# Nanobody binding to a DUF6303 family protein

The starting design is a 125-residue nanobody that sits against the β-strands of a DUF6303 family protein, with all three CDR loops in contact. Every structure and binding outcome described here is computed, and none is measured.

Target, possibly one domain of the full protein: MTTYRVVLAQGPRGNWRLFVALPGRVADWPTEEFAGTAIPSVSARAAALGRLGYRLAAGAFWGWDEDSDTAGGVILLAGAEVQPA

Starting nanobody: QVQLVESGGGSVQAGGSLRLSCAASGNTYLLLKMGWFRQGPGKEREGVASIRIYDGGTYYTDSVKGRFTISQDNAKNTIYLQMNSLKPEDTAMYFCAGRSHSDIGQGSIDFFGYWGRGTQVTVSS

A model of the two together, with the target as the first chain:
């Protein structure tokens, strides 16, 4: 089964987005936005993935990392393996 | 597998401009972020500018803010560095680098896993 990467990314206003990176244009990647600034729970991420037509691959974990924002501050990122649902 | 190829380096007088390009090929959808690093004579490699592919967010080191502009053309899988008001201290080998979304959570001290061979920029007084 082909797997892809899902990314959960903190936006500049503290809002969270989830997208699935696929071959093709970035603008066409499946994407969900979350309300508020709290880190979405694992179940909320799973629900969003389901609405996009994906599920976590068997044994997948969310791994966390950092990136920089436009002002040089910190953006949090998480990633996991997914497959079509 | 992603390959990065830089172009546009060269020699220019102080105050001049150059535009660097970095074309990505292969499995380019793996790239989360691309950027430019440089290494001058006797110096450590330093980050210059980067752009997040998925949202266009940019970052610049302080010494180039207002003078350099990073941009992307996603249709061509290419990023650019427009370098204006060049100074002799900008002389360096400039490297294109890419960060993969598959590396998120791996804890690498090196944040960028893909590197080009570099292109030389020389700014004379």
């Amino acid at each position: 089964m082909t797997t892809y990467r899902v990314v959960l990314a903190q936006g500049p206003r503290g809002n969270w987005r989830l997208f699935v990176a696929l071959p093709g244009r970035v603008a066409d990647w499946p994407t969900e936005e979350f309300a508020g600034t709290a880190i979405p729970s694992v179940s909320a991420r799973a629900a969003a993935l389901g609405r996009l037509g994906y599920r976590l691959a068997a044994g997948a974990f969310w791994g966390w990392d950092e990136d920089s924002d436009t002002a040089g501050g910190v953006i949090l990122l998480a990633g996991a393996e997914v497959q079509p649902a | 597998q992603v390959q990065l190829v830089e172009s546009g380096g060269g020699s220019v007088q102080a105050g001049g401009s150059l535009r660097l390009s970095c074309a990505a090929s292969g499995n380019t959808y793996l790239l989360l972020k691309m950027g430019w690093f440089r290494q001058g004579p006797g110096k450590e490699r330093e980050g210059v500018a980067s752009i997040r592919i998925y949202d266009g967010g940019t970052y610049y080191t302080d010494s180039v803010k207002g003078r350099f502009t990073i941009s992307q053309d996603n249709a061509k899988n290419t990023i650019y560095l427009q370098m204006n008001s060049l100074k002799p201290e900008d002389t360096a080998m400039y490297f294109c680098a890419g960060r993969s979304h598959s590396d998120i959570g791996q804890g690498s001290i090196d944040f960028f896993g893909y590197w080009g061979r570099g292109t030389q920029v020389t700014v004379s007084s």

Residues are numbered sequentially along each chain, without an antibody numbering scheme. In CDR3, H101 and I104 lie against target R5, V7, A21, L77 and A78, while R99 pairs with target D65 and D67. In CDR2, Y54 rests on target A9 and F19, D55 pairs with target R17, and R52 reaches target S68. CDR1 places Y29 on target L22 and P23, and K33 against target D67. All edits are to the nanobody, and each variant is made from and compared with the baseline, the best design up to that point.

1. D55Q replaces the CDR2 aspartate that forms a salt bridge with target R17. Predicted affinity is far lower, and the edit is dropped. No reliable binding pose emerges. Glutamine is longer and uncharged, so loss of the charge pair is a plausible cause.

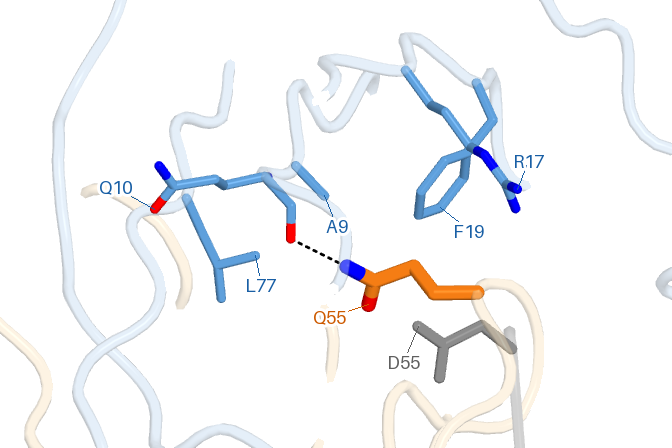
D55Q near target Q10, R17 and F19, with the old side chain gray, the new one orange and target residues blue. In every panel, a dashed line is a polar contact in that particular model; only those that persist from model to model count as bonds in the text.

2. H101R changes a CDR3 histidine that lies against target R5 and A21 and hydrogen-bonds to R5 through its backbone. The variant has much lower predicted affinity, so the baseline stands. Its placement on the target is uncertain, but a long cationic side chain probably suits the neighbourhood of target R5 poorly.

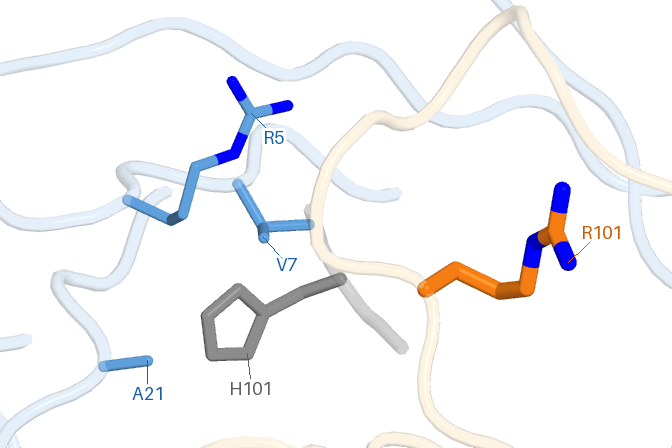
H101R beside target R5, V7 and A21.

3. I53L/G107T alters two peripheral residues: I53 in CDR2 grazes target V26, and G107 in CDR3 grazes target D65. Predicted affinity is lower, and neither edit is kept. The new residues make the same marginal contacts, which leaves the decline unexplained and attributable to neither edit alone.

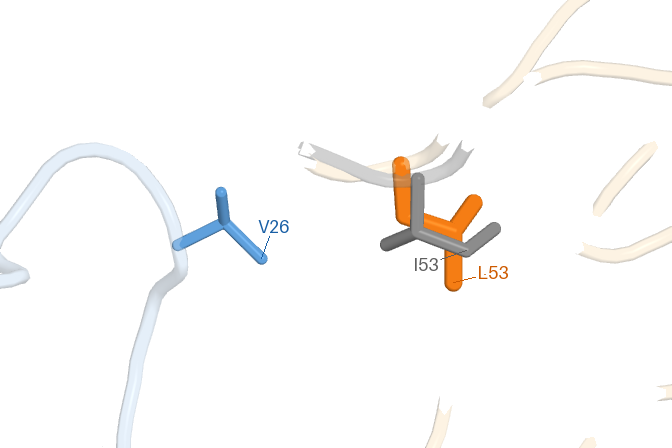
I53L beside target V26.

4. H101L/S102I puts aliphatic side chains in place of the histidine on target R5 and A21 and the serine that just reaches R5. Predicted affinity is essentially unchanged, and the starting design remains the baseline. L101 trades the histidine's contacts for target V7, I102 stays marginal, and binder I109 settles against target E66. The gains and losses may cancel.

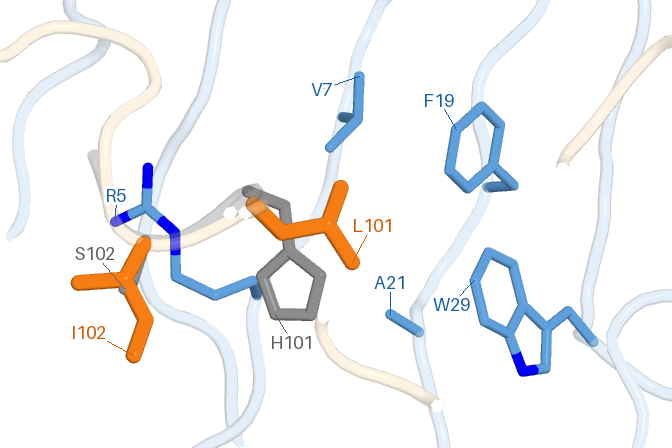
H101L/S102I among target R5, V7, F19, A21 and W29.

5. Y29K/G105R adds positive charge at the CDR1 tyrosine resting on target L22 and P23, and at the CDR3 glycine whose backbone bonds to target D65. The result is far lower predicted affinity, and both edits are discarded. The model finds no dependable pose. Lost ring packing or crowding at the glycine could each be responsible.

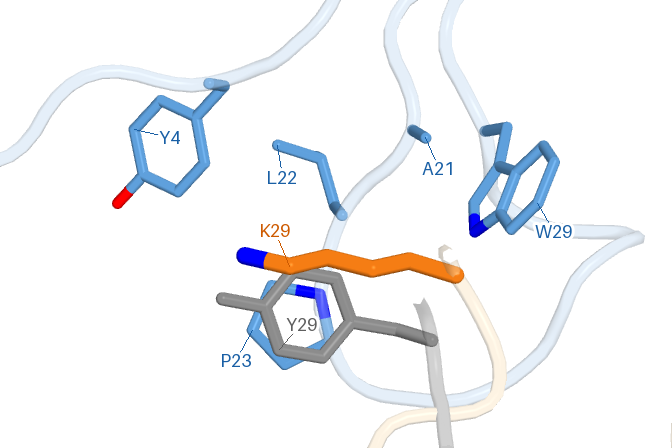
Y29K near target A21, L22 and P23.

6. R99L/S102T/I104D changes three CDR3 residues. R99 forms salt bridges with target D65 and D67 and bonds to the E66 backbone, S102 skims target R5, and I104 covers target V7, L77 and A78 while its backbone bonds to R5. Predicted affinity is much lower, leaving the baseline in place. The pose is unresolved. Removing a charge partner and putting a carboxylate on a hydrophobic patch both look costly, though their effects are not separated.

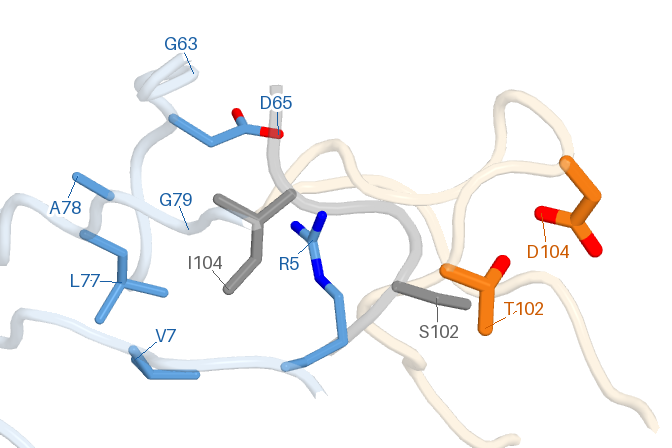
I104D and S102T, with the variant laid onto the earlier design's pose, near target R5, V7, L77 and A78.

7. Y54R/G105E replaces the tyrosine on target A9 and F19 and the glycine bonded to target D65. Predicted affinity comes out far lower, and the pair is dropped. There is no trustworthy pose to inspect. Arginine may match the nonpolar patch badly, and glutamate may be repelled by target D65.

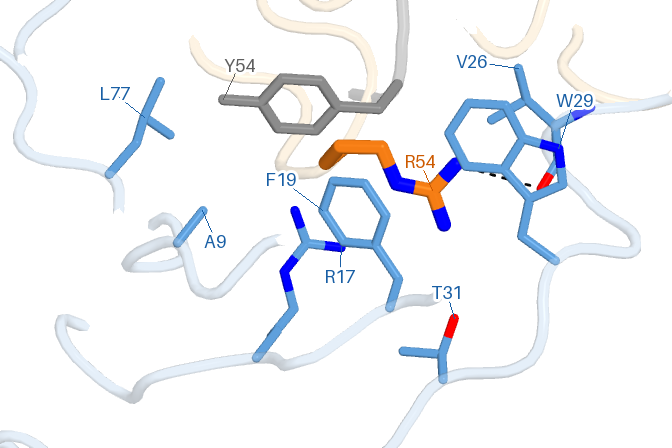
Y54R near target A9, R17, F19 and L77.

8. Y54W/H101F/Q106R edits the tyrosine on target A9 and F19, the histidine on target R5 and A21, and a CDR3 glutamine at the edge of target D65. Predicted affinity is higher, and all three edits enter the baseline. W54 extends its packing to target I75 and L77. F101 keeps the histidine's contacts and adds target V7, F19 and W29, while binder R52 gains target I75. R106 sits near the like charge of target R5. Fuller coverage of hydrophobic surface by the larger rings is the likely benefit, although no edit is tested alone.

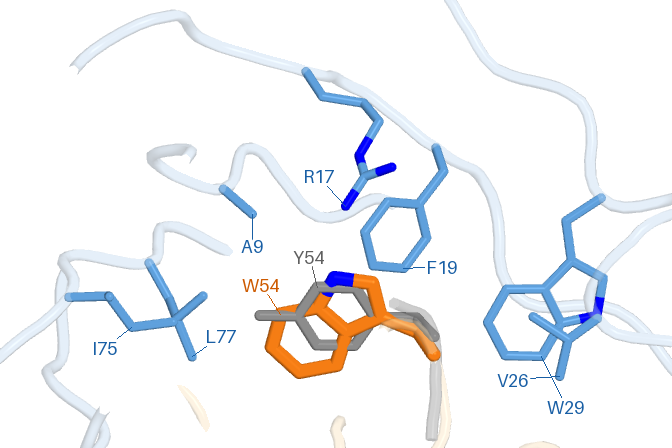
Y54W among target A9, F19, I75 and L77.

9. F101E puts an acid in place of the ring that touches target R5, V7, F19, A21 and W29. Predicted affinity is far lower, so F101 stays. E101 forms a salt bridge with target R5 but loses the hydrophobic contacts and the backbone bond. Binder L32 picks up target W29, and binder R99 loses its bridge to target D67. A charge pair apparently cannot repay the lost packing here.

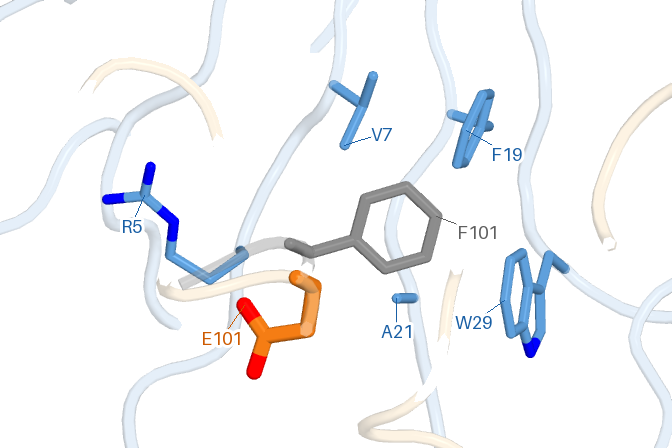
F101E among target R5, V7, F19, A21 and W29.

10. I109V shortens a CDR3 side chain that leans on target E66. Predicted affinity holds about level, and the baseline keeps I109. Valine still reaches target E66, and binder I104 adds target G79, suggesting that isoleucine's extra carbon matters little.

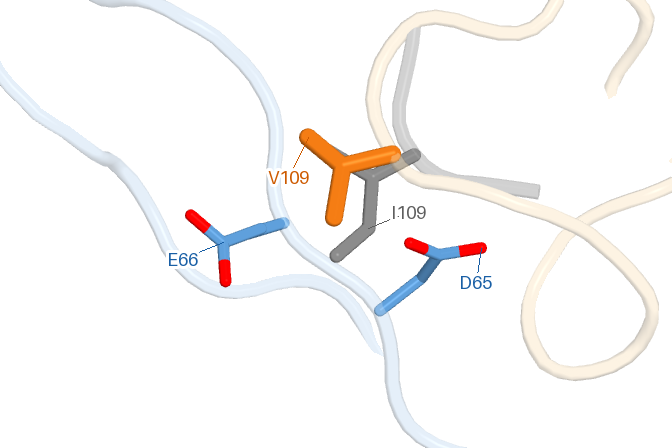
I109V beside target D65 and E66.

11. G105Y/S108H introduces rings at the glycine whose backbone bonds to target D65 and at a CDR3 serine that brushes the same residue. This variant has lower predicted affinity and is set aside. Neither new residue holds a consistent target contact. Binder F101 and I104 lose their backbone bonds to target R5, and F101 leaves target A21, although binder I109 gains target D67. The added bulk probably distorts the loop.

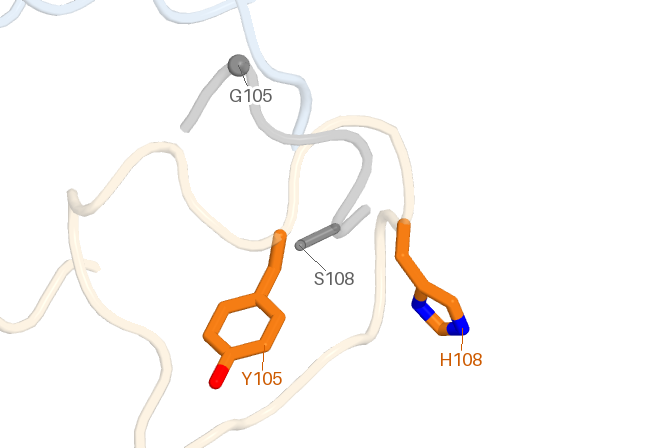
G105Y/S108H, with the old binder laid onto the new pose and no target residue near enough to draw.

12. I104S substitutes a small polar residue for the isoleucine that covers target V7, L77 and A78 and bonds through its backbone to R5. Predicted affinity is lower, and I104 is retained. Serine makes no lasting contact and the pose shifts: binder F101 leaves target A21 and W29, binder R99 loses its bridge to target D67, and binder Y29 gains target A21. The isoleucine appears to anchor the surrounding interface.

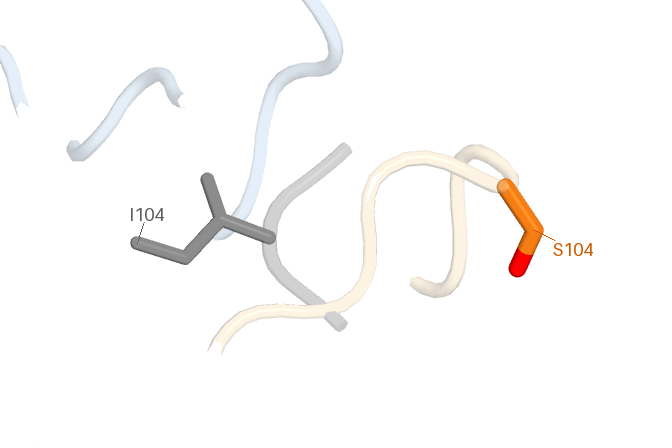
I104S, with the old binder laid onto the new pose and no target residue within drawing range.

13. R52Y/R106K replaces the CDR2 arginine that touches target I75 and bonds to the S68 backbone, along with the CDR3 arginine near target R5. Much lower predicted affinity rules the pair out. Y52 keeps target I75 and bonds to D67, and the K106 backbone bonds to target D65. Other contacts appear, including a restored bridge from binder D55 to target R17. However, binder R99 loses its bridge to target D65, F101 its bond to target R5, and I104 its packing on target V7. These CDR3 losses seem to outweigh the gains.

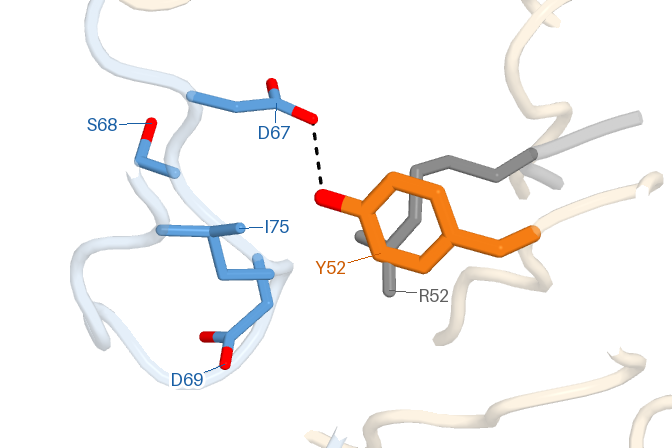
R52Y beside target D67, S68, D69 and I75.

14. K33T/I109V/D110I changes the CDR1 lysine paired with target D67, the isoleucine on target E66, and a CDR3 aspartate that bonds to target S68 while lying near the like charge of D67. Predicted affinity is lower, and none of the edits carries forward. T33 offers target D67 only a hydrogen bond, V109 loses regular contact, and I110 skims target E66 and D67. Since I109V alone is neutral, the lost salt bridge or the lost bond to target S68 is the likelier cause.

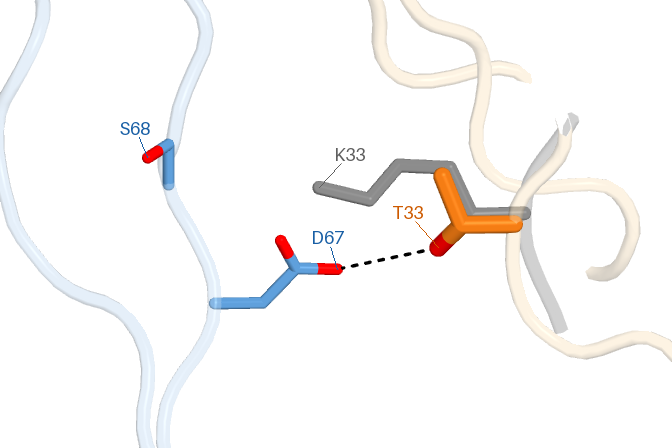
K33T beside target D67 and S68.

15. Y29L/F101Y/D110A edits the tyrosine on target L22 and P23, the phenylalanine in the patch around target V7, F19 and W29, and the aspartate bonded to target S68. The baseline stays, because predicted affinity is far lower. The variant cannot be placed with confidence. A hydroxyl in the hydrophobic patch may be unfavorable, but either of the other edits could also account for the result.

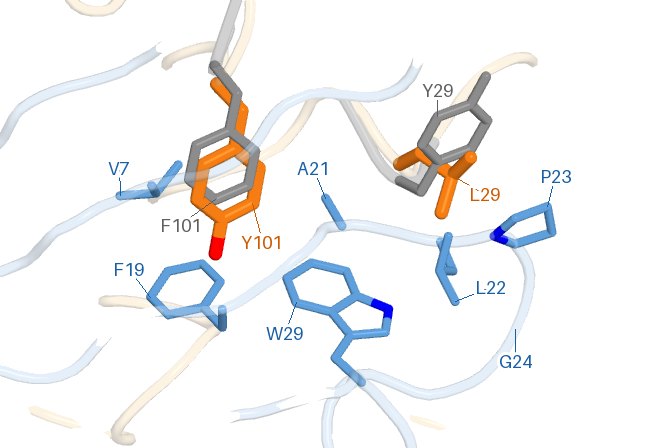
F101Y and Y29L near target V7, F19, L22, P23 and W29.

16. S102D/I109S replaces the serine at the fringe of target R5 and the isoleucine on target E66. Predicted affinity is higher, making this variant the baseline. D102 lies against target R5 and forms a salt bridge with it, while S109 still touches target E66. Binder R52 trades its bond to target S68 for a bridge to D69, binder Y60 bonds to target T70, and binder I104 gains target G79. Binder R99 keeps only target D65. The new pair with target R5 plausibly helps because, unlike F101E, it leaves the aromatic packing intact, though I109S may also contribute.

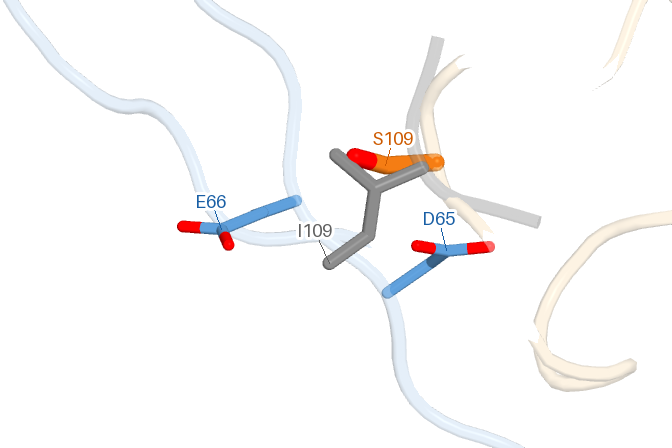
I109S beside target D65 and E66.

17. R99Y/I104Y places tyrosines at the arginine paired with target D65 and at the isoleucine on target V7, L77, A78 and G79. Predicted affinity is much lower, and both edits are rejected. Y99 makes a hydrogen bond in place of the salt bridge. Y104 lies on target D65 and L77 without the backbone bond to R5, and binder F101 loses target F19. Lost charge pairing and a ring too large for the isoleucine's site are both plausible causes.

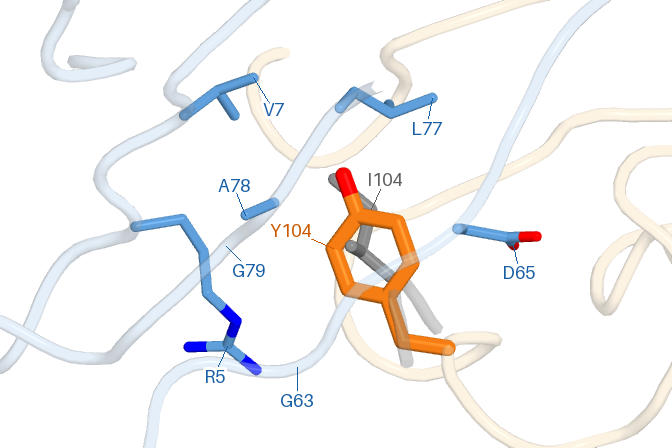
I104Y among target R5, V7, D65, L77 and G79.

18. G107T adds a side chain at a CDR3 glycine that has no persistent target contact in this baseline. Predicted affinity is higher, and the edit is kept. T107 makes no regular contact either. Binder R52 regains its bond to target S68, and binder Y59 now touches that residue. R52 loses its bridge to target D69, and binder Y60 and G105 lose their backbone bonds to target T70 and D65. These exchanges do not clearly explain the gain, though threonine may restrict the loop's shape. The same edit is part of the decline in variant 3, so either I53L or the different background probably matters.

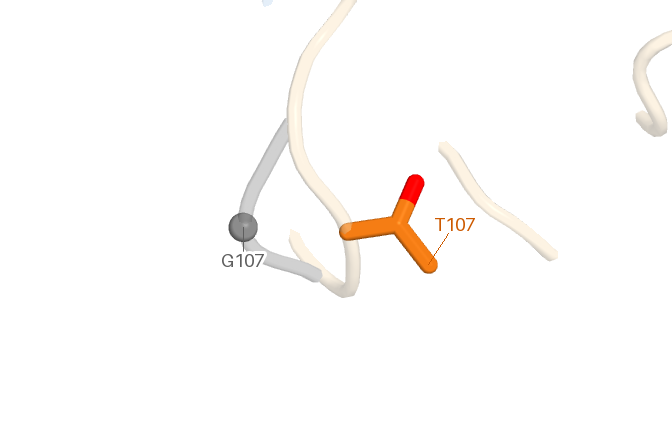
G107T, with no target residue close enough to draw.

The best design overall is variant 18, which carries Y54W/H101F/S102D/Q106R/G107T/I109S. Its predicted affinity is far higher than the starting design's, and its interface is modelled with confidence.

Final nanobody: QVQLVESGGGSVQAGGSLRLSCAASGNTYLLLKMGWFRQGPGKEREGVASIRIWDGGTYYTDSVKGRFTISQDNAKNTIYLQMNSLKPEDTAMYFCAGRSFDDIGRTSSDFFGYWGRGTQVTVSS

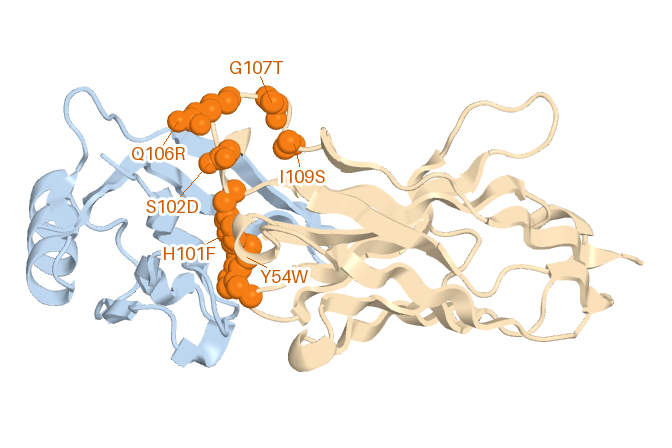
The final complex, with the target pale blue, the binder pale orange and side chains that differ from the start shown as orange spheres.

Against this target, the predictions favor a hydrophobic centre built from binder positions 54, 101 and 104. That means a large aromatic at 54 over target A9 and F19, phenylalanine at 101 against target V7, F19, A21 and W29, and isoleucine at 104 on target V7 and L77 to G79. The backbones at 101 and 104 also bond to target R5, and binder Y29 covers target L22 and P23.

Around that centre, the predictions favor complementary charges: binder K33 and R52 at target D67, R99 at target D65, and D102 at target R5. Binder R106 pairs with target E81 in the final model, despite lying near R5. D55 is worth keeping on the evidence of the starting design, although its bridge to target R17 is absent from the final interface. Position 109 tolerates smaller residues, and threonine suits 107 in the final background.

The predictions disfavor charge of either sign at 101 and a small polar residue at 104. On the weaker evidence of combined edits, they also disfavor an acid or a bulky ring at 104, arginine at 54, large side chains at G105, and giving up Y29 or the basic residues that face the target's acidic strand.